Side-chain substitutions in an antibody Fv directed at ferrous iron transport protein A

The target is ferrous iron transport protein A from Sphingosinicellaceae, and the binder is an antibody Fv.

Target sequence: MRTLNDLRRGERAVIARIAGVGGDEITVRRLHEMGFDDGVEVEMLHRGPVGGDPLALRVGSMVVGLRKALAGMIEIEAAAAFAEAAE

Starting design: VH: DVHLQESGPGLVKPSQSLSLTCYVTGYSITSGHSWTWIRQFPGNKLEWMGYITFNGNTYYNPSLKNRISITRDTSKNQFFLKLNSVTAEDTASYYCAALMDLFTTEMDYWGQGTTLTVSS VL: QIVLTQSPAIMSASPGEKVTLTCSASSTVSNIAMYWYQQKPGSSPKLWIYSTSNLASGVPARFSGSGSGTSYSLTISSLEAEDGASYFCHQQSRSPLTFGGGTKLEIK

Here is the predicted structure of the unmutated complex.
Amino acid sequence: MRTLNDLRRGERAVIARIAGVGGDEITVRRLHEMGFDDGVEVEMLHRGPVGGDPLALRVGSMVVGLRKALAGMIEIEAAAAFAEAAE
Amino acid sequence: DVHLQESGPGLVKPSQSLSLTCYVTGYSITSGHSWTWIRQFPGNKLEWMGYITFNGNTYYNPSLKNRISITRDTSKNQFFLKLNSVTAEDTASYYCAALMDLFTTEMDYWGQGTTLTVSS
Amino acid sequence: QIVLTQSPAIMSASPGEKVTLTCSASSTVSNIAMYWYQQKPGSSPKLWIYSTSNLASGVPARFSGSGSGTSYSLTISSLEAEDGASYFCHQQSRSPLTFGGGTKLEIK
């Protein structure tokens, strides 16, 4: 299983599924408010200087900070075979 | 540096409304976070009252529904609490806060709190 | 709503002792959404541990957090005098957000 926390700098991926992240409705709601949803493309821009946390992700017109703990729970895939190439 | 500071009347009579302002500096309230009101009762119990998100969406504790309103003025970088029909049980220290969430790089921030007494 | 229960309400311990504070949830809390706060008299609560086990900035390494599901704990490996405070668990898994009743840790 690949997640957002597996992305490298400049890598693009598509969100596979966010429903049921951490089993909580608040986290899913907050993700939707930030523009994350199944099928949405994201790009990893860079990581924070302390422990590579958080990730800076481009989502639509926004740049969103996402901590590793949440990023590690969000499955991704490529539009076709891109998820394997990112590994 | 991000700084939050509460301001309000300190004393309110039963059945009146409580109004508090949170002044925010060092961070735009439209750039992120959930801008939150939390109160602490005598005896130290903490209660989340509600928040207004950076997008302007509001979420309230069901225990306070019909009495609570949280609004903001983005041009002044402030957000507000209104609590209607107060009783002695609303006597508490009131904090504004930007709680850490999974979308920020920074620690959460709290004001120093302001004590509100409801007294006849 | 998720009720967080912390027992005992008051705990005393001496410097050098290992101290474990517990937090029990009435239903499952997501690990990423469990937090701990420290509060000293006259001050606002301060974030101490986030997402169950991550130390907030400036928190000494003698602190640790663990747990899952409905059972969570904060451990101080060797108590120091400055650790006397109230400690609250907090969940952001389900609305309404809730705090535990706190444990006041007193230094002997």

The site combines helices, strands and loops, with hydrophobic residues such as Leu31, Met34, Leu66 and Leu70 among the charged Arg29, Arg30, Glu33 and Arg67. At the start, heavy-chain Phe103 in CDR-H3 lies against Arg30 and those hydrophobic residues. CDR-H2 meets the target's Arg29, Glu33 and Met34, and light-chain Ile32 rests on its Ala69 and Met73. Numbering is sequential along each chain, not by an antibody scheme.

All structures and binding outcomes here are computer predictions, not measurements. Each trial alters the incumbent, the best design so far, and is compared with it. Because substitutions come in groups, their individual effects can only be inferred.

Trial 1. Light-chain Arg94Gln and Ser95Asp, in CDR-L3, make predicted binding stronger. Both old residues only graze the target's Ile26. Now Gln94 lies against the target's Glu25, while Asp95 rests on Ile26, forms a salt bridge with Arg29 and hydrogen-bonds to Glu25 through its backbone. Light-chain Ser93 also gains a backbone bond with Glu25. These gains appear to outweigh having the acidic Asp95 near Glu25. The variant becomes the incumbent.

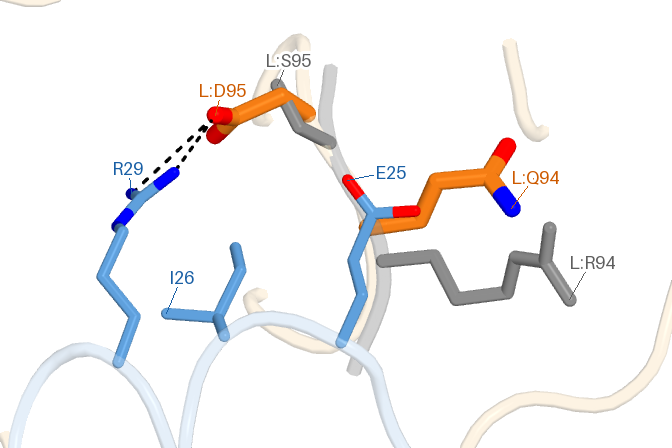
Light-chain Ser95Asp and Arg94Gln beside the target's Glu25, Ile26 and Arg29, with old side chains gray, new ones orange and target residues blue. Throughout, dashed lines are the polar contacts of just the one model drawn; only those that persist from model to model count as bonds in the text.

Trial 2. With light-chain Tyr50Asn and Leu97Trp, predicted binding is far weaker. Framework Tyr50 brushes the target's Asp53 and Arg67 in the incumbent, and CDR-L3 Leu97 brushes Ile26 and Arg30. The variant has no reliable bound structure, so crowding by tryptophan or loss of the tyrosine ring remains a guess. The pair is discarded.

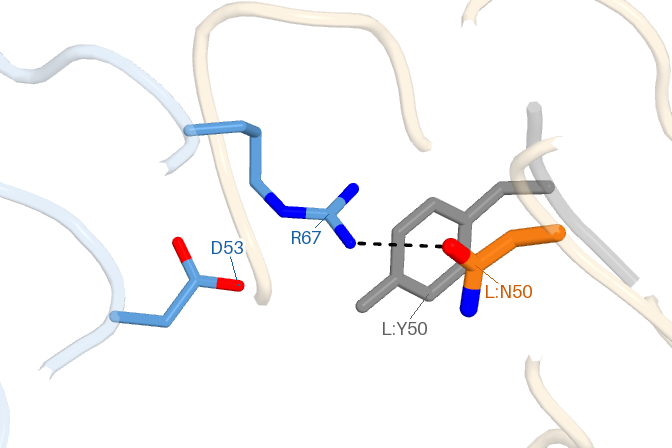
Light-chain Tyr50Asn with the target's Asp53 and Arg67.

Trial 3. Heavy-chain Tyr51Phe, Met100Trp and Thr104Ile have a negative predicted effect. Lacking a hydroxyl, Phe51 loses the CDR-H2 hydrogen bond to the target's Arg29. In CDR-H3, Trp100 lies against Arg67 as methionine does, but Ile104 gives up a bond from its backbone to that arginine. CDR-L3 also loses its hold on the target's Glu25. The missing polar contacts plausibly account for the decline, and the incumbent stays.

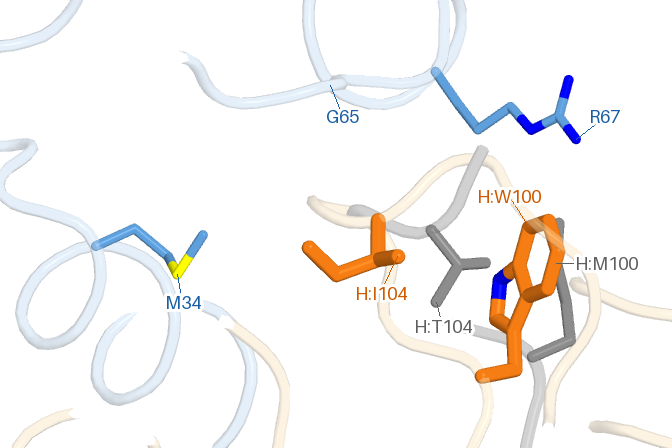
Heavy-chain Thr104Ile and Met100Trp near the target's Met34, Gly65 and Arg67.

Trial 4. Heavy-chain Leu102Val, Thr104Asn and Thr105Arg leave the Fv less likely to bind, by the model. The shorter Val102 still reaches the target's Leu70, but all three positions lose their backbone hydrogen bonds to Arg67. Arg105 also leaves the target's Pro54 and brings positive charge toward Arg67. A new bond from the backbone of heavy-chain Asp101 to Arg67 apparently cannot compensate. None is retained.

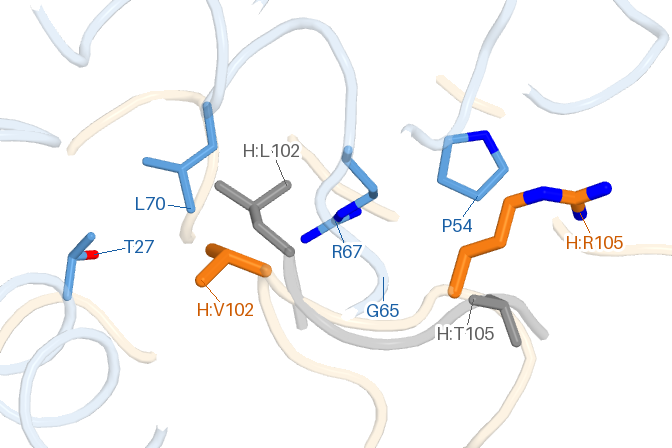
Heavy-chain Leu102Val and Thr105Arg among the target's Pro54, Arg67 and Leu70.

Trial 5. Heavy-chain Asp101Glu and Leu102Gln are combined with light-chain Ser30His, and predicted binding is weaker. The longer Glu101 reaches a salt bridge with the target's Arg30. Gln102 keeps the backbone bond with Arg67 but sets a polar amide against Leu70. His30, in CDR-L1, trades hydrogen bonds with the target's Gly22 and Asp24 for packing on Gly22 and Met73, and CDR-L3 lets go of Glu25. The added salt bridge is not enough, and the set is dropped.

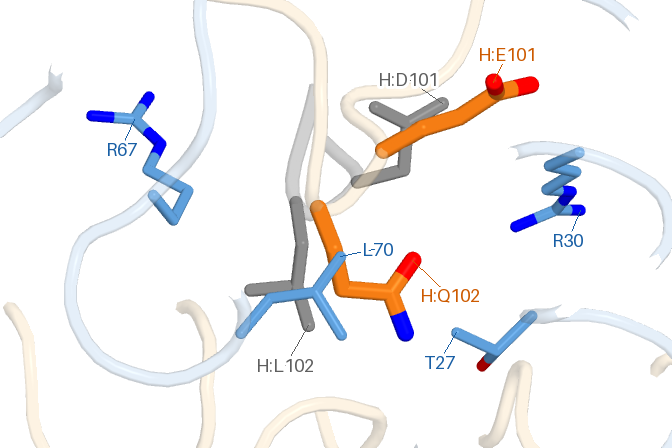
Heavy-chain Leu102Gln and Asp101Glu with the target's Thr27, Arg30, Arg67 and Leu70.

Trial 6. For heavy-chain Asn57Tyr and Asp101Arg, the predicted effect is strongly negative. In the incumbent, Asn57 hydrogen-bonds to the target's Glu33, and Asp101 sits at the edge of Arg30 and Arg67. No dependable complex emerges, but reversing a charge beside those arginines could well cause repulsion. The incumbent stands.

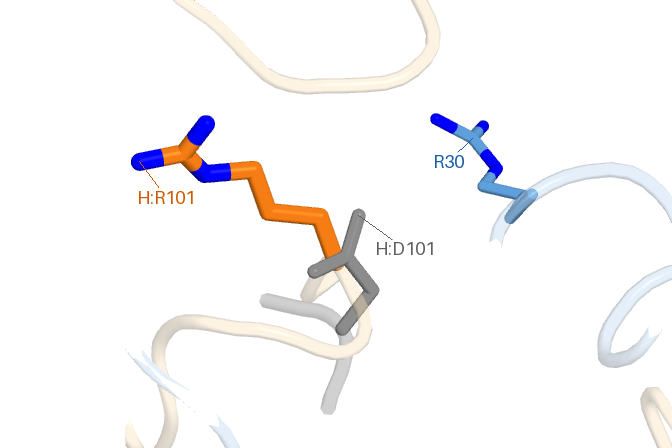
Heavy-chain Asp101Arg beside the target's Arg30.

Trial 7. Heavy-chain Thr104Asp with light-chain Ile32Tyr weakens predicted binding. Locally, little looks amiss: Asp104 keeps its backbone bond to the target's Arg67, and Tyr32 preserves contact with Gly22 and Met73 while adding hydrogen bonds to Asp24 and Thr27. Light-chain residues 93 to 95, however, lose contacts with the target's Glu25. The larger ring may displace the neighboring loop, and neither substitution is kept.

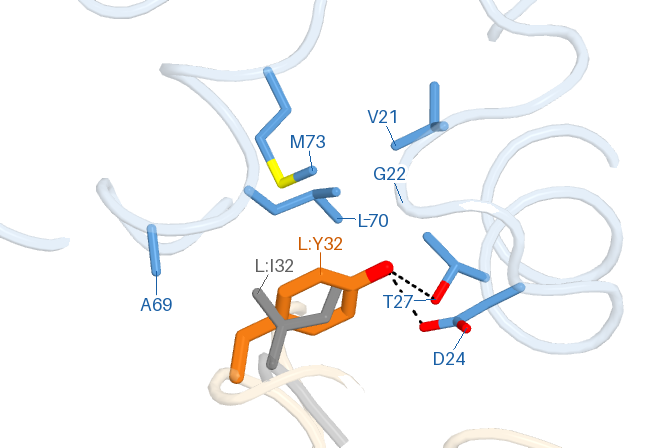
Light-chain Ile32Tyr with the target's Gly22, Asp24, Thr27 and Met73.

Trial 8. Light-chain Ile32Val and Tyr50Phe make binding less likely, by the model. Val32 still meets the target's Met73 but no longer Gly22, and Phe50 loses tyrosine's faint contact with Asp53 and Arg67. Light-chain Gln94 and Asp95 also lose contacts with the target's Glu25. Even these small trims seem to loosen the fit, so both are set aside.

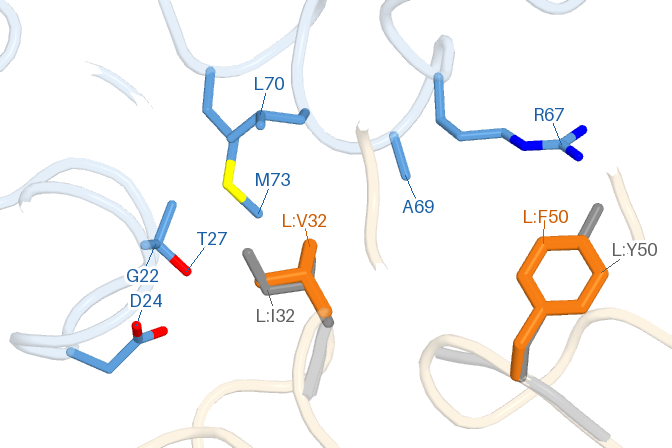
Light-chain Ile32Val and Tyr50Phe near the target's Gly22, Arg67 and Met73.

Trial 9. Under heavy-chain Phe54Val and Tyr59Arg plus light-chain Ser93Tyr, predicted binding is much weaker. The substitutions remove a ring that covers the target's Met34 and Met62, replace a tyrosine that meets Arg29 and Glu33, and add bulk where CDR-L3 pairs with the backbone of Glu25. With no trustworthy structure for the variant, the causes cannot be separated. It is not carried forward.

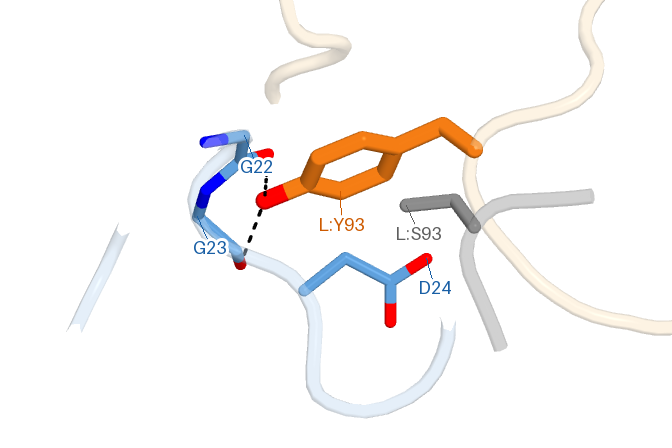
Light-chain Ser93Tyr beside the target's Gly22, Gly23 and Asp24.

Trial 10. Heavy-chain Met100Ala with light-chain Ile32Val and Tyr50Pro has a negative predicted effect. Ala100 and Pro50 no longer reach the target's Arg67, and Val32 retreats from Gly22 and Met73 to a glancing touch on Ala69. Hydrogen bonds from heavy-chain Leu102 and light-chain Ser30 and Ser93 disappear too. The smaller side chains probably leave the interface underfilled, and the incumbent remains.

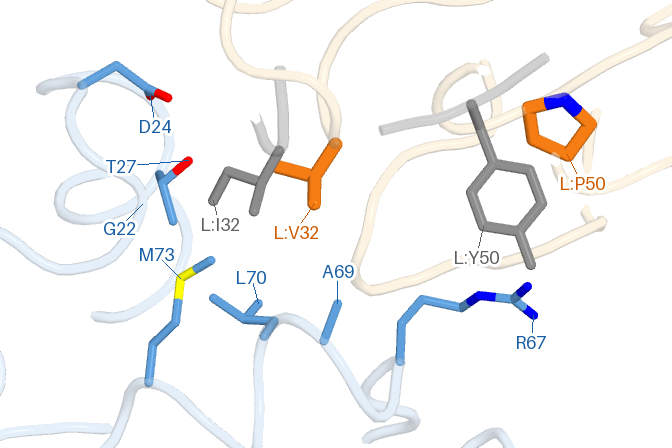
Light-chain Ile32Val and Tyr50Pro near the target's Arg67, Ala69 and Met73.

Trial 11. Heavy-chain Asn57His and Thr105Trp leave predicted binding essentially unchanged. His57 preserves the hydrogen bond to the target's Glu33. Trp105 keeps its backbone bond to Arg67 and spreads beyond Pro54 onto His46, Leu55, Ala56 and Gly65, while light-chain Gln94 slips off the target's Glu25. There seems to be room for a large ring here, but the wider contact brings no net gain. The incumbent is kept.

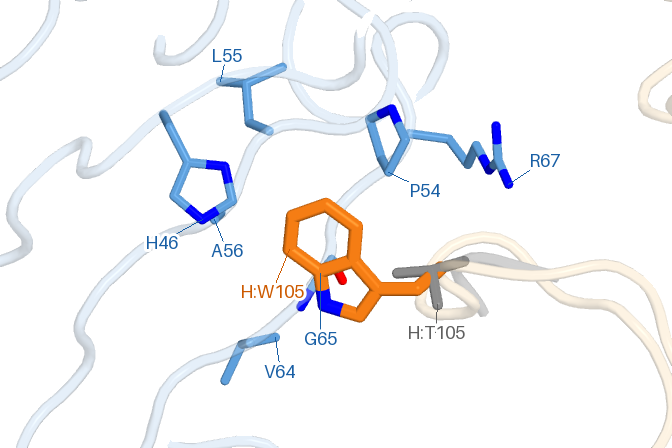
Heavy-chain Thr105Trp with the target's His46, Pro54, Leu55, Ala56 and Gly65.

Trial 12. With light-chain Ala33Ser and Leu97Ile, the Fv is more likely to bind, by the model. Ala33 in CDR-L1 only skims the target's Asp24, whereas the serine hydroxyl can hydrogen-bond to Asp24 and Thr27. Ile97, branched differently from leucine, settles against Ile26. Light-chain Ser93 and Gln94 gain bonds to the target backbone at Ile26 and Gly23, respectively, suggesting a closer fit along this whole stretch. This is the new incumbent.

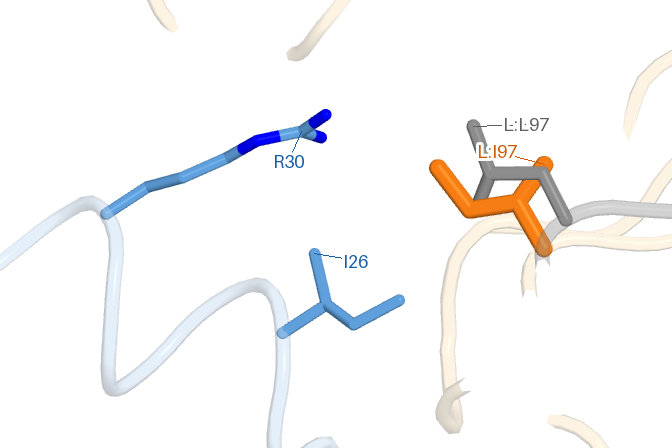
Light-chain Leu97Ile beside the target's Ile26 and Arg30.

Trial 13. Heavy-chain Leu102Phe and light-chain Ser33Gly give weaker predicted binding. Phe102 lies on the target's Thr27 and Leu70 but loses the backbone bond with Arg67, and heavy-chain Met100 and Thr104 lose their contacts with that arginine. Gly33 has no hydroxyl to offer the target's Asp24 and Thr27. New CDR-H2 contacts with Glu33 apparently fall short of these losses, and the pair is rejected.

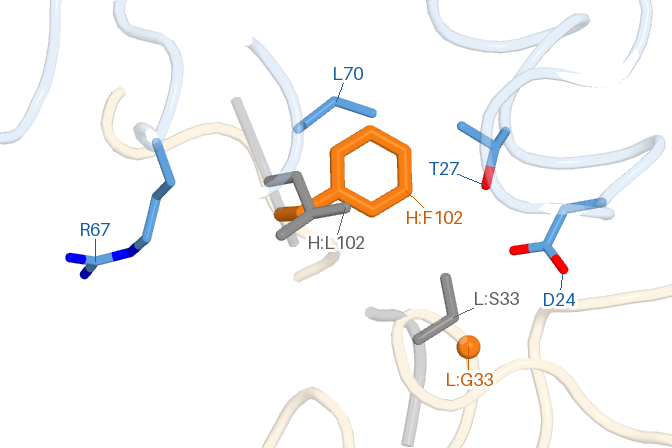
Heavy-chain Leu102Phe and light-chain Ser33Gly with the target's Asp24, Thr27, Arg67 and Leu70.

Trial 14. For heavy-chain Asn55Leu, Tyr59Lys and Glu106Asp, the predicted effect is positive. Asp106 gains a backbone hydrogen bond to the target's Arg67, which glutamate only grazes. Leu55, like the asparagine it replaces, hardly meets the target's Glu33. Lys59 stays against Arg29 despite their like charges, and positions 57 and 59 both lose hydrogen bonds to Glu33. The new Arg67 bond may help, but the contacts do not fully explain the gain. All three enter the incumbent.

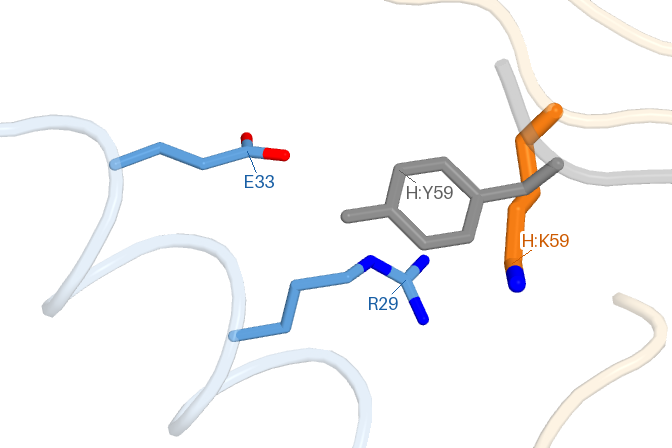
Heavy-chain Tyr59Lys beside the target's Arg29 and Glu33.

Trial 15. Light-chain Ser93Lys and Gln94Met make the Fv far less likely to bind, by the model. Lys93 retains the backbone bonds with the target's Glu25 and Ile26 and adds contact with Asp24. Met94 lies on Glu25 but loses glutamine's hydrogen bond to Gly23. Nearby, light-chain Ser30, Ile32 and Ser33 each lose a contact. The long lysine may disturb CDR-L1, though the size of the decline is hard to explain from these changes. The incumbent holds.

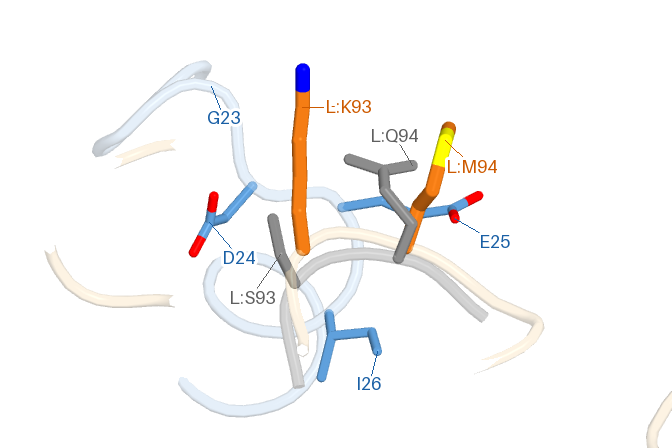
Light-chain Ser93Lys and Gln94Met along the target's Gly23, Asp24, Glu25 and Ile26.

Trial 16. Predicted binding after heavy-chain Phe54Gly and Leu102Val with light-chain Ser30Thr is much weaker. Gly54 uncovers the target's Met34 and Met62. Val102 keeps Leu70 but loses Thr27 and the backbone bond with Arg67, as other CDR-H3 contacts rearrange. Thr30 preserves the hydrogen bond to the target's Asp24, so lost hydrophobic packing in the heavy chain is the likelier cause. The set is discarded.

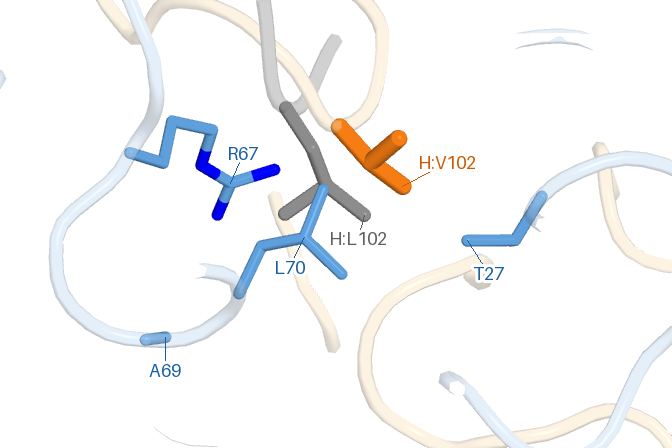
Heavy-chain Leu102Val with the target's Thr27, Arg67, Ala69 and Leu70.

Trial 17. Heavy-chain Leu102Gly and Thr104Asn with light-chain Ser30Asp have a strongly negative predicted effect. Gly102 keeps the backbone bond with the target's Arg67 but has no side chain to cover Thr27 and Leu70. Asn104 again loses contact with the target. Asp30 replaces a hydrogen bond to the target's Asp24 with a nearby like charge. Each could contribute, and none is adopted.

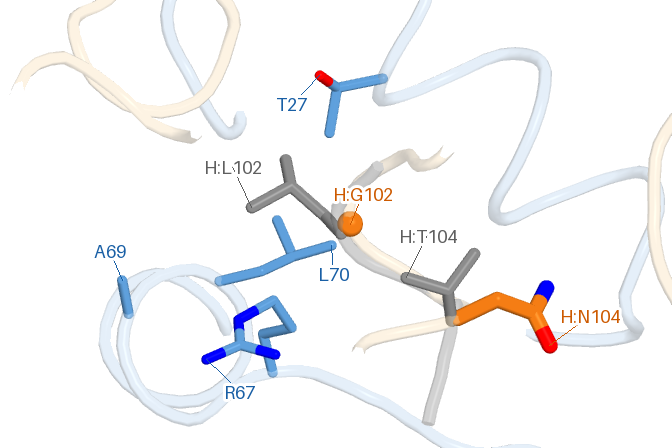
Heavy-chain Leu102Gly and Thr104Asn near the target's Thr27, Arg67 and Leu70.

Trial 18. With light-chain Ser51Arg and Ser93Asp, binding is far less likely, by the model. In the incumbent, CDR-L2 Ser51 lightly touches the target's Ala69, and Ser93 pairs with the backbone of Glu25 and Ile26. The variant yields no convincing complex. Aspartate might be repelled by the target's Asp24 and Glu25, but tyrosine and lysine at position 93 also accompany large declines, hinting at a need for a small, neutral residue. The incumbent is unchanged.

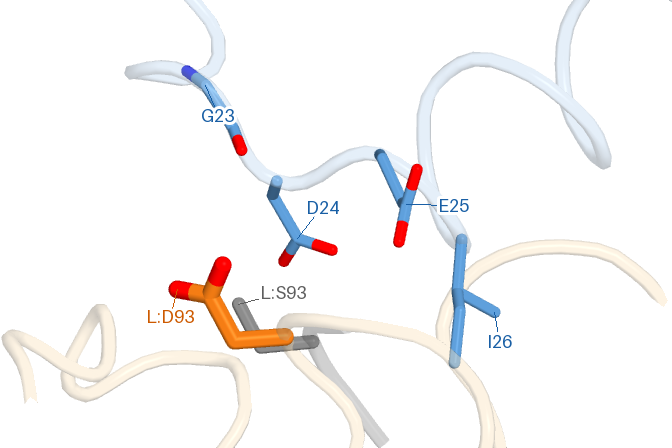
Light-chain Ser93Asp, laid onto the incumbent's pose, with the target's Gly23, Asp24, Glu25 and Ile26.

The best design overall comes from trial 14. It carries heavy-chain Asn55Leu, Tyr59Lys and Glu106Asp and light-chain Ala33Ser, Arg94Gln, Ser95Asp and Leu97Ile. Its interface is modelled with confidence, and its predicted binding is far stronger than that of the starting design.

Final design: VH: DVHLQESGPGLVKPSQSLSLTCYVTGYSITSGHSWTWIRQFPGNKLEWMGYITFLGNTKYNPSLKNRISITRDTSKNQFFLKLNSVTAEDTASYYCAALMDLFTTDMDYWGQGTTLTVSS VL: QIVLTQSPAIMSASPGEKVTLTCSASSTVSNISMYWYQQKPGSSPKLWIYSTSNLASGVPARFSGSGSGTSYSLTISSLEAEDGASYFCHQQSQDPITFGGGTKLEIK

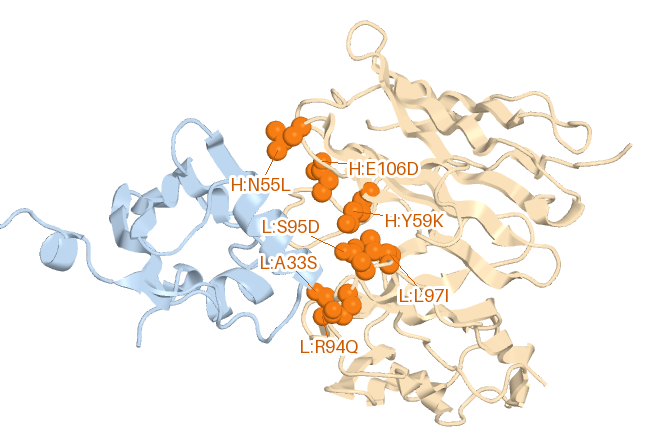
The whole final complex, with the target pale blue, the binder pale orange and side chains that differ from the start as orange spheres.

On the heavy chain, the predictions favor hydrophobic cover: Phe54 over the target's Met34 and Met62, Leu102 against Thr27 and Leu70, and Phe103, never varied, on the patch around Leu31 and Leu66. Around the target's Arg67, they favor heavy-chain Met100 for packing and Leu102, Thr104 and Asp106 for backbone hydrogen bonds. The target's Arg29 and Arg30 suit acidic or hydrogen-bonding partners, supplied by heavy-chain Tyr51 and Asp101 and light-chain Gln92 and Asp95.

On the light chain, the predictions favor a close polar fit along the target's Gly23 to Thr27, with small serines at 30, 33 and 93 and glutamine at 94. Isoleucine suits position 97, against the target's Ile26, and position 32, against Ala69, Leu70 and Met73.

Within the limits of grouped substitutions, the predictions argue against shrinking heavy-chain Phe54, replacing heavy-chain Leu102 or light-chain Ser93 or Tyr50, and placing positive charge at heavy-chain 101 or negative charge at light-chain 30. Extra contact at one position offers little predicted benefit when it comes with the loss of backbone bonds to the target's Glu25 or Arg67.